# Side-chain replacements in an antibody Fv against ribosomal protein uL29

The target was the bacterial large ribosomal subunit protein uL29: MTIEEVRKLSDKDLAQKVYELKGDLLSLRFQAKAGQLDNGAKITACRKDIARCLTVENERKAAAKEAAAK

The starting Fv, numbered sequentially along each chain: VH: QVQLVQSGAEVKKPGSSVKVSCKASGGSFSESTISWVRQAPGQGLEYLGWIRVFTGRTKYNEKFKGRVTITADKSTSTAYMELSSLRSEDTAVYYCARGDDGLSLSQPFQYWGQGTMVTVSS VL: DVVMTQSPLSLPVTLGQPASISCRSSQSLDPDEPNTDLYWFQQRPGQSPRRLIYKFSNRDSGVPDRFSGSGSGTDFTLKISRVEAEDVGVYYCMQSKNGSYTFGQGTKLEIK

This is the structural model for those sequences.
């Protein structure tokens, strides 16, 4: 998913997306440890999507903090 | 546009198993969650379980744990639900459903298959 | 496990009049929790279910604005401001919590 797609999510949807992606990442790591994962590409893609979601969350937190200071 | 097309009706004997397919088109199948729901004749909706296609992670309604198995095949964009040890009370229409486009995985049951009638009779 | 209880189970309504369907959960559903949601579905005769409302009160695309969802805590309501002939069918609420889903028993809406 792209950063533009992530920015369309509401605050609640974004938090739910992060929760789901972290569950996916945990599942992939268990599969890798059990020898059931062909390579790390799925883990890398999942981590990048989590990073994109956290980037948008941090931007929103910063914007909310700046608005409150006015 | 997202479409879900299910396999045809089945008549089964008690004690056997049934496997219903759900072929998806449109949207991103690999990033979707496919859920399964059933409806006995004249009755309400009952959740069975779901699969996260990307990881293969499943979650099942505890009522059906041990009898239901949900799988997905990314190469054919098809999800499957298998129910074993069939009983007459398993007679129902079985639906697959999917959330909105791959962007909103927190919004389940936006798109529904046409349903598959499974009749369990002796 | 969360139990969802709908009332009434049968709802005859005169065309053009309002309708109200209640759904009660056995546990409080907090709209601010990221893994907790409430949904409403419509199933017309002979058709697959259709999602009407997601996240407690948001109408899905293509759902007429005469449908609205409201409520909090354990008590939730689907309202139809002016019932039309195409609204005949069965309505279900559904909760989600931590990826587990539970439907209400359904409410059959009929035209008098």
């Amino acid at each position: 998913m792209t950063i533009e797609e992530v920015r369309k999510l509401s605050d609640k949807d974004l938090a739910q997306k992060v929760y789901e992606l972290k569950g996916d990442l945990l599942s992939l790591r268990f599969q890798a440890k059990a020898g059931q994962l062909d390579n790390g590409a799925k883990i890398t893609a999942c981590r990048k999507d989590i990073a994109r979601c956290l980037t948008v969350e941090n931007e929103r937190k910063a914007a909310a903090k700046e608005a409150a200071a006015k | 546009q997202v479409q879900l097309v299910q396999s045809g009706a089945e008549v089964k004997k008690p004690g056997s198993s049934v496997k219903v397919s759900c072929k998806a088109s449109g949207g991103s199948f690999s990033e979707s969650t496919i859920s399964w729901v059933r409806q006995a004749p004249g009755q309400g909706l009952e959740y069975l379980g779901w699969i996260r296609v990307f990881t293969g992670r499943t979650k099942y309604n505890e009522k059906f744990k041990g009898r239901v198995t949900i799988t997905a095949d990314k190469s054919t964009s098809t999800a499957y639900m298998e129910l074993s040890s069939l009983r007459s009370e398993d007679t129902a229409v079985y639906y697959c459903a999917r959330g909105d486009d791959g962007l909103s995985l927190s919004q389940p049951f936006q798109y529904w298959g046409q349903g598959t009638m499974v009749t369990v009779s002796s | 496990d969360v139990v969802m209880t709908q009332s009434p189970l049968s709802l005859p309504v005169t065309l053009g009049q309002p309708a109200s369907i209640s759904c009660r959960s056995s546990q409080s559903l907090d709209p601010d929790e990221p893994n907790t949601d409430l949904y409403w579905f419509q199933q017309r005769p002979g058709q697959s279910p259709r999602r009407l409302i997601y996240k407690f009160s948001n109408r899905d695309s293509g759902v007429p604005d005469r449908f609205s969802g409201s409520g909090s805590g354990t008590d939730f309501t689907l309202k139809i401001s002016r019932v039309e002939a195409e609204d005949v069918g069965v309505y279900y609420c559904m909760q989600s919590k931590n990826g587990s889903y539970t439907f209400g028993q359904g409410t059959k809406l009929e035209i008098k």

All structures and outcomes below came from computational prediction, and none was measured.

Step 1. The sequence containing VL Asn35→Gly was predicted to bind more tightly than the starting design. The asparagine, in CDR-L1, had rested against target Tyr19, whereas the glycine made a backbone hydrogen bond to target Gln16. Removing the side chain probably let the main chain approach the helix. Elsewhere, VH Arg52 settled against target Asp24. This variant became the reference, the best design so far and the basis for further replacements.

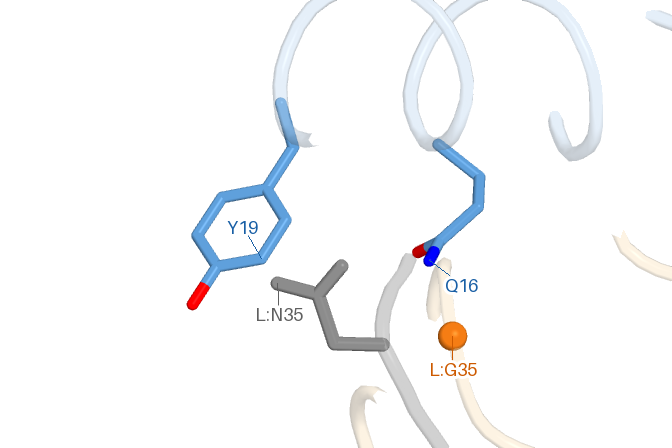
VL Asn35→Gly beside target Gln16 and Tyr19, with the old side chain in gray, the new residue in orange and the target's residues in blue. Dashes in these pictures mark polar contacts in a single prediction; the text counts only contacts that most of the models share.

Step 2. In the variant with VH Arg52→Ser and Ser106→Asp, the predicted hold on the target was far weaker. Arg52, in CDR-H2, had formed a salt bridge with target Asp24, while Ser106, in CDR-H3, had only grazed target Asp13 and Gln16. The variant could not be placed reliably. Losing the bridge or bringing a carboxylate near target Asp13 could each have hurt, and neither replacement was kept.

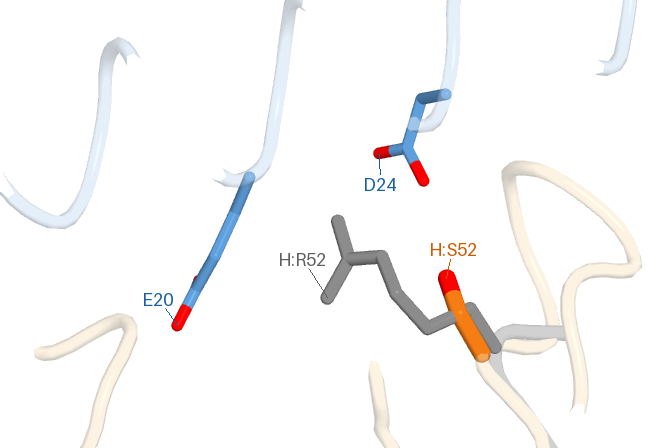
VH Arg52→Ser, laid onto the reference pose, with target Glu20 and Asp24.

Step 3. With VH Thr55→Ser and VL Asn98→Leu in place, the binder was predicted to outbind the reference by a wide margin. In CDR-H2, the serine kept the threonine's contacts with target Asp24 and Leu28 and its backbone hydrogen bond to Gln31. It also gained a hydrogen bond to target Asp24, which lost its salt bridge to VH Arg57. In CDR-L3, the leucine lay against target Tyr19 as the asparagine had, perhaps offering the ring a more suitable nonpolar surface. The gain could not be assigned to either alone, and both entered the new reference.

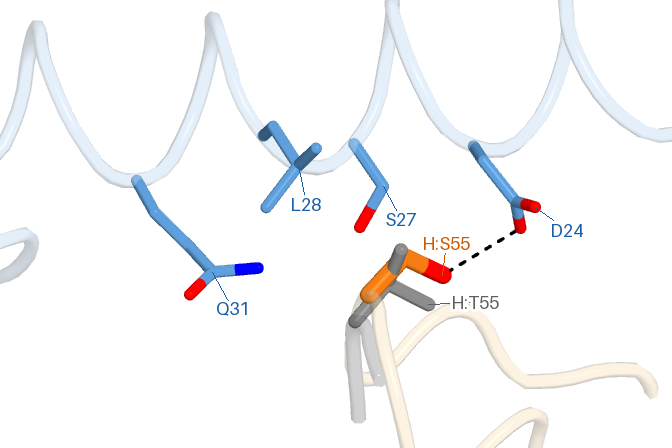
VH Thr55→Ser with target Asp24, Ser27, Leu28 and Gln31.

Step 4. Versus the reference, VL Pro34→Tyr bound worse in the prediction. The CDR-L1 proline had sat against target Ala15 and Gln16, and the tyrosine extended that footprint to Lys12 and Tyr19. The wider contact did not explain the decline, though proline's restraint on the loop may have mattered more than added surface.

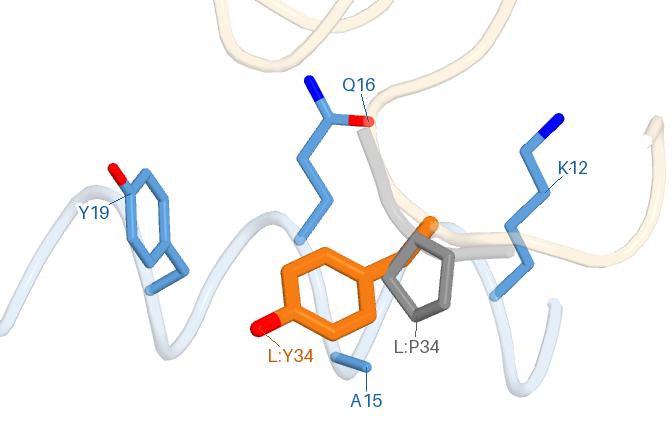
VL Pro34→Tyr with target Lys12, Ala15, Gln16 and Tyr19.

Step 5. When VH Gly56→Arg was introduced, computed binding held about steady. The CDR-H2 glycine had only skimmed target Ser27, and the arginine made similarly faint contact with Ser27 and Gln31. There seemed to be room for a long side chain but little for it to grip, and the glycine stayed.

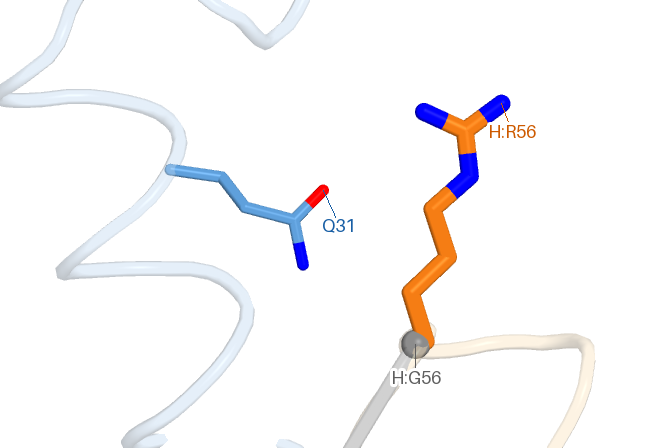
VH Gly56→Arg with target Gln31.

Step 6. The sequence containing VH Ser55→His and Arg57→His was predicted to bind far more loosely. Ser55 had fitted against target Asp24 and Leu28, hydrogen bonding to the former, and Arg57 had lain across target Gly23 and Ser27. No trustworthy pose emerged for the variant. An imidazole may have been too bulky for the serine's place, but the loss of the arginine could also have contributed.

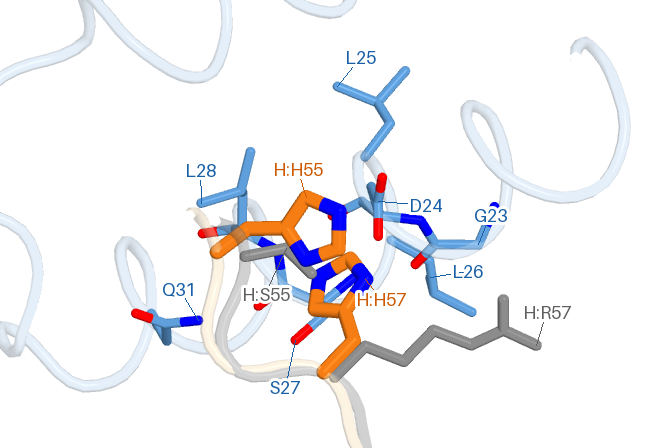
VH Ser55→His and Arg57→His, laid onto the reference pose, with target Gly23, Asp24, Ser27, Leu28 and Gln31.

Step 7. In the VH Arg52→Asn variant, the modelled hold on the target was essentially unchanged. The arginine had formed salt bridges with target Glu20 and Asp24, while sitting near the like charge of target Lys17. The asparagine hydrogen bonded to Asp24 instead, and VH Arg57 gained a salt bridge to that residue and a hydrogen bond to the target's Glu20 backbone. That rearrangement, with relief of the repulsion, plausibly offset the loss. The reference kept Arg52.

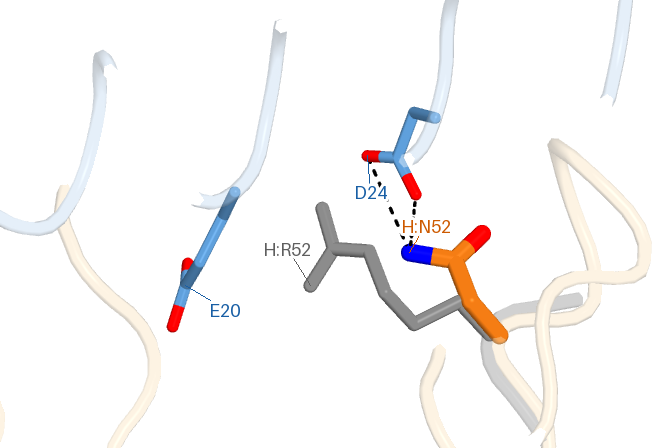
VH Arg52→Asn with target Glu20 and Asp24.

Step 8. With VH Leu103→Asn and Ser104→Arg in place, the binder roughly matched the reference in predicted affinity. These CDR-H3 positions had leaned on target Glu5 and Leu9, respectively. The asparagine found no lasting partner, and the arginine only brushed target Met1, Leu9 and Lys17. Contacts near the target's N-terminus thus seemed to count for little, and the pair was not carried forward.

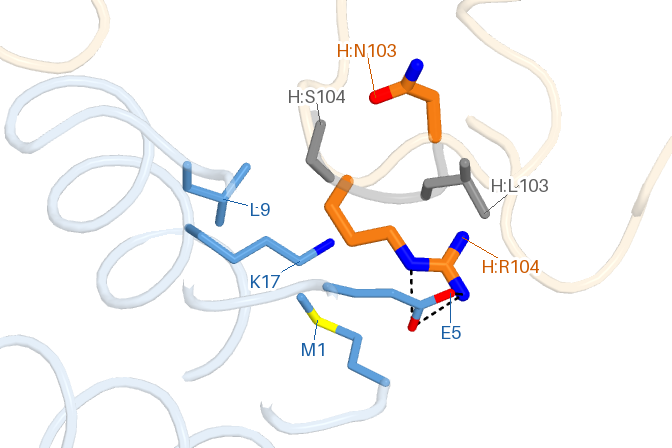
VH Leu103→Asn and Ser104→Arg with target Met1, Glu5, Leu9 and Lys17.

Step 9. Against the reference, VH Arg52→Val was computed to bind far worse. The salt bridges to target Glu20 and Asp24 disappeared, the valine scarcely reached Asp24, and the binder shifted on the target. Since asparagine had been tolerated, the need here was probably for a polar group able to reach that carboxylate, with the positive charge itself dispensable.

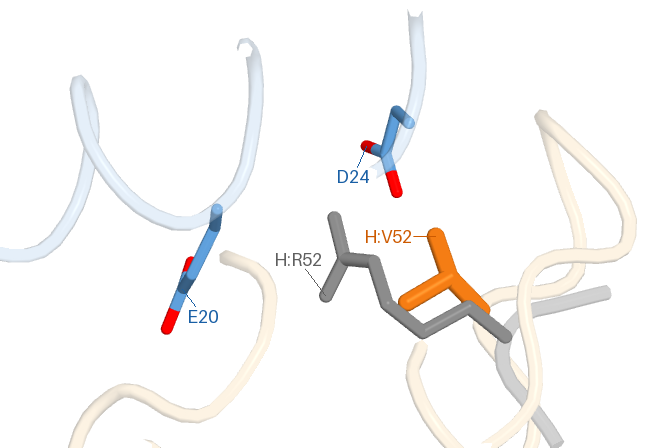
VH Arg52→Val with target Glu20 and Asp24.

Step 10. When VL Asp32→Ser was introduced, predicted binding stayed about level. Either residue at this CDR-L1 position made only glancing contact with target Lys12, so the acid had apparently gained little from the nearby lysine. VH Leu103 picked up a contact with target Met1 to no evident benefit, and the reference stood.

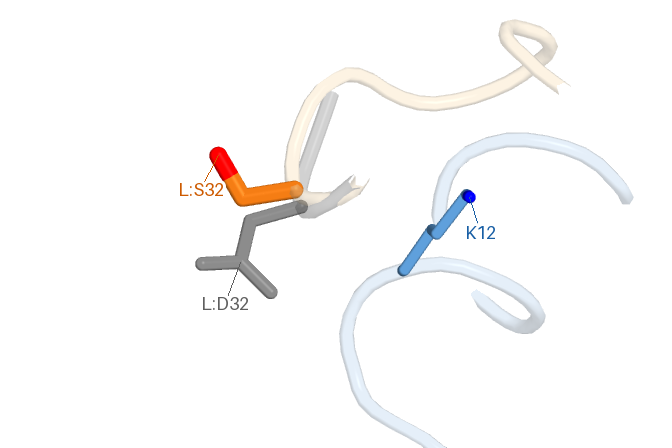
VL Asp32→Ser with target Lys12.

Step 11. The sequence containing VL Gly35→Gln bound far more loosely in the prediction. The glutamine preserved the backbone hydrogen bond to target Gln16 and pressed against both Gln16 and Tyr19, while VL Leu98 lost its contact with that tyrosine. New bonds from VH Arg57 to target Glu20 and Asp24 did not compensate. As with the original asparagine, a side chain here may have crowded the light chain's fit around target Tyr19.

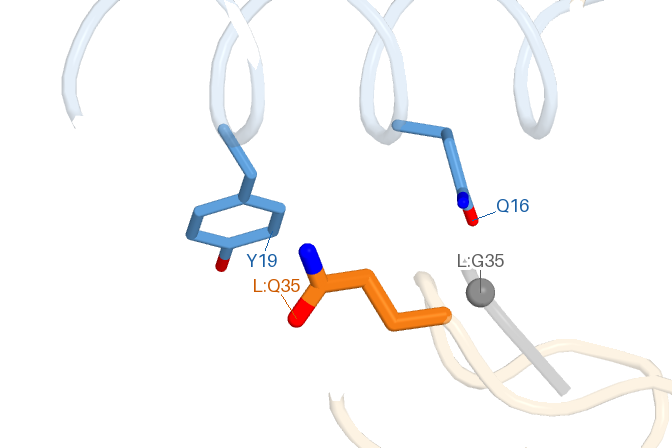
VL Gly35→Gln with target Gln16 and Tyr19.

Step 12. In the variant with VH Leu105→Arg and VL Leu98→Trp, the computed hold was about the same. Leu105, in CDR-H3, had rested on target Asp13 and Gln16, but the arginine made no consistent contact. The tryptophan stayed on target Tyr19 and also reached Gln16, which VL Pro34 relinquished. The replacements might have been individually neutral or might have cancelled out, and neither was retained.

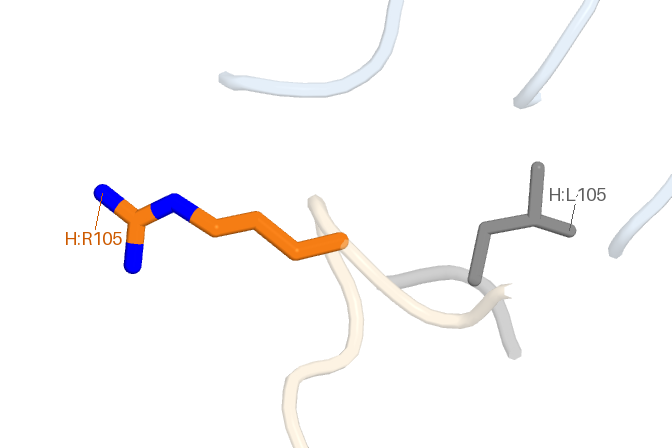
VH Leu105→Arg, with the reference binder laid onto the new pose and no target residue close enough to be drawn.

Step 13. With VH Phe54→Leu in place, the binder was predicted to fall far short of the reference. The CDR-H2 phenylalanine had lain against target Leu28 and Lys42, with a backbone hydrogen bond to the lysine. The leucine hardly met either residue, and the pose moved, loosening VH Arg52 from target Asp24 and VL Pro34 from target Gln16. Hydrophobicity alone was apparently not enough to stand in for the broad, flat ring.

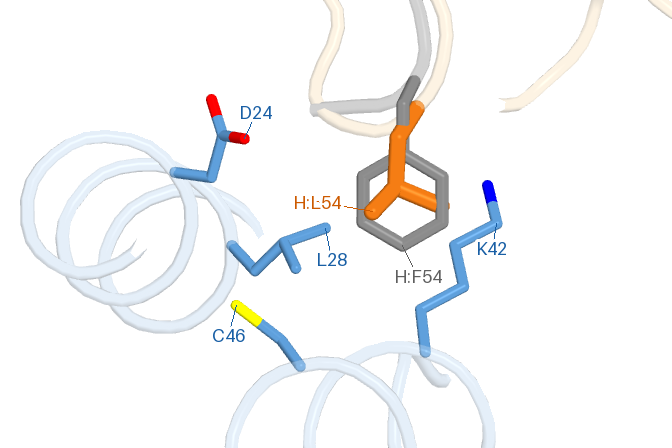
VH Phe54→Leu with target Asp24, Leu28, Lys42 and Cys46.

Step 14. Versus the reference, VH Phe54→Ala was modelled as binding worse. The alanine likewise retained only marginal contact with target Leu28 and Lys42, again pointing to the value of the ring. The penalty was smaller than with leucine, so it did not simply follow lost volume. Here VH Arg57 gained a salt bridge to target Asp24 and a hydrogen bond to the Glu20 backbone, which may have cushioned the loss.

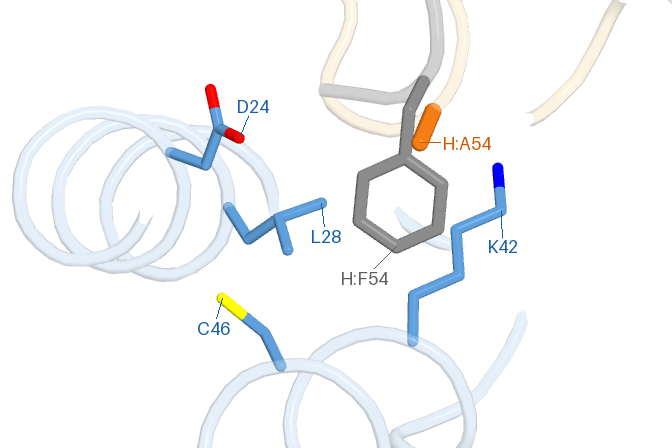
VH Phe54→Ala with target Asp24, Leu28, Lys42 and Cys46.

Step 15. When VH Ser104→Tyr was introduced, expected binding held roughly steady. The serine had sat against target Leu9, in a loop, and the much larger tyrosine merely grazed it. As in step 8, this position seemed largely indifferent to its side chain, and the serine remained.

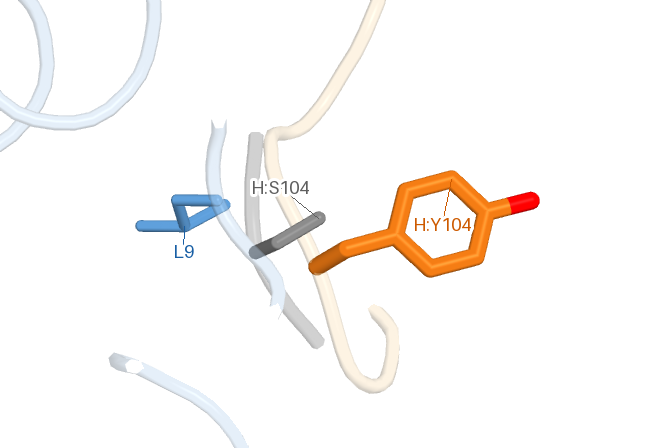
VH Ser104→Tyr with target Leu9.

Step 16. The sequence containing VL Pro31→Glu and Gly35→Leu was predicted to bind more loosely. The glutamate kept the proline's backbone hydrogen bond to target Lys12 without adding a salt bridge. The leucine lay against target Gln16 and Tyr19 but forfeited the backbone bond to Gln16. VL Pro34 lost its packing against target Gln16, as did VH Arg52 against target Asp24, although VH Arg57 gained a salt bridge there. Bulk at VL position 35 was the likelier cause, given steps 1 and 11, but the two replacements were not separated.

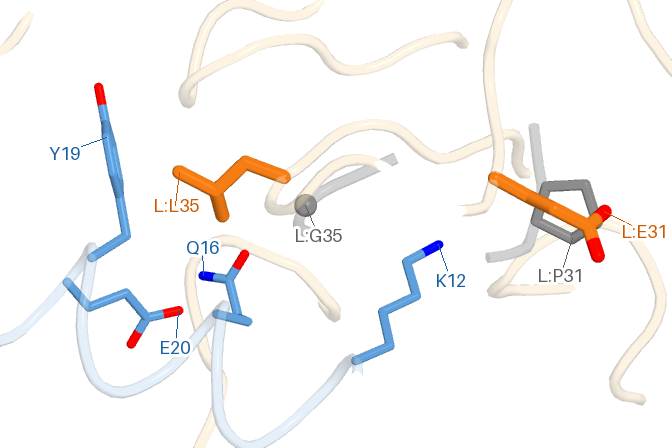
VL Pro31→Glu and Gly35→Leu with target Lys12, Gln16, Tyr19 and Glu20.

The best of the series was the reference from step 3, carrying VH Thr55→Ser, VL Asn35→Gly and VL Asn98→Leu. It was predicted to bind far better than the start, with moderate confidence in the modelled interface.

Its sequence was: VH: QVQLVQSGAEVKKPGSSVKVSCKASGGSFSESTISWVRQAPGQGLEYLGWIRVFSGRTKYNEKFKGRVTITADKSTSTAYMELSSLRSEDTAVYYCARGDDGLSLSQPFQYWGQGTMVTVSS VL: DVVMTQSPLSLPVTLGQPASISCRSSQSLDPDEPGTDLYWFQQRPGQSPRRLIYKFSNRDSGVPDRFSGSGSGTDFTLKISRVEAEDVGVYYCMQSKLGSYTFGQGTKLEIK

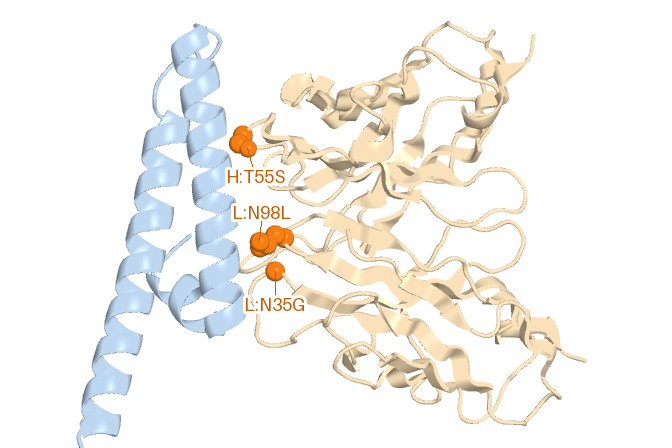
The whole final complex, with the target in pale blue, the binder in pale orange and the side chains that differ from the start as orange spheres.

Overall, the predictions favored a binder that held this target's helical surface through CDR-H2 and the light-chain loops. In VH, that meant an aromatic ring at position 54 against target Leu28 and Lys42, and a hydrogen-bond donor, arginine or asparagine, at 52 for target Asp24. Serine at VH 55, also bonded to Asp24, and leucine at VL 98, on target Tyr19, were favored as a pair. In CDR-L1, the preference was for Pro34 and Gly35, which lay close to target Gln16. VL Asp37 and Lys55 formed salt bridges with target Lys12 and Asp13, respectively, but were never varied.

Replacements at VH 56, VH 103 to 105 and VL 32 made little predicted difference in the combinations tried. The predictions disfavored a side chain at VL 35, tyrosine at VL 34, valine at VH 52 and an aliphatic residue at VH 54, as well as the VH pairs Ser52 with Asp106 and His55 with His57. Around target Gln16 and Tyr19, they favored a compact CDR-L1 over one that touched more of the target with larger side chains.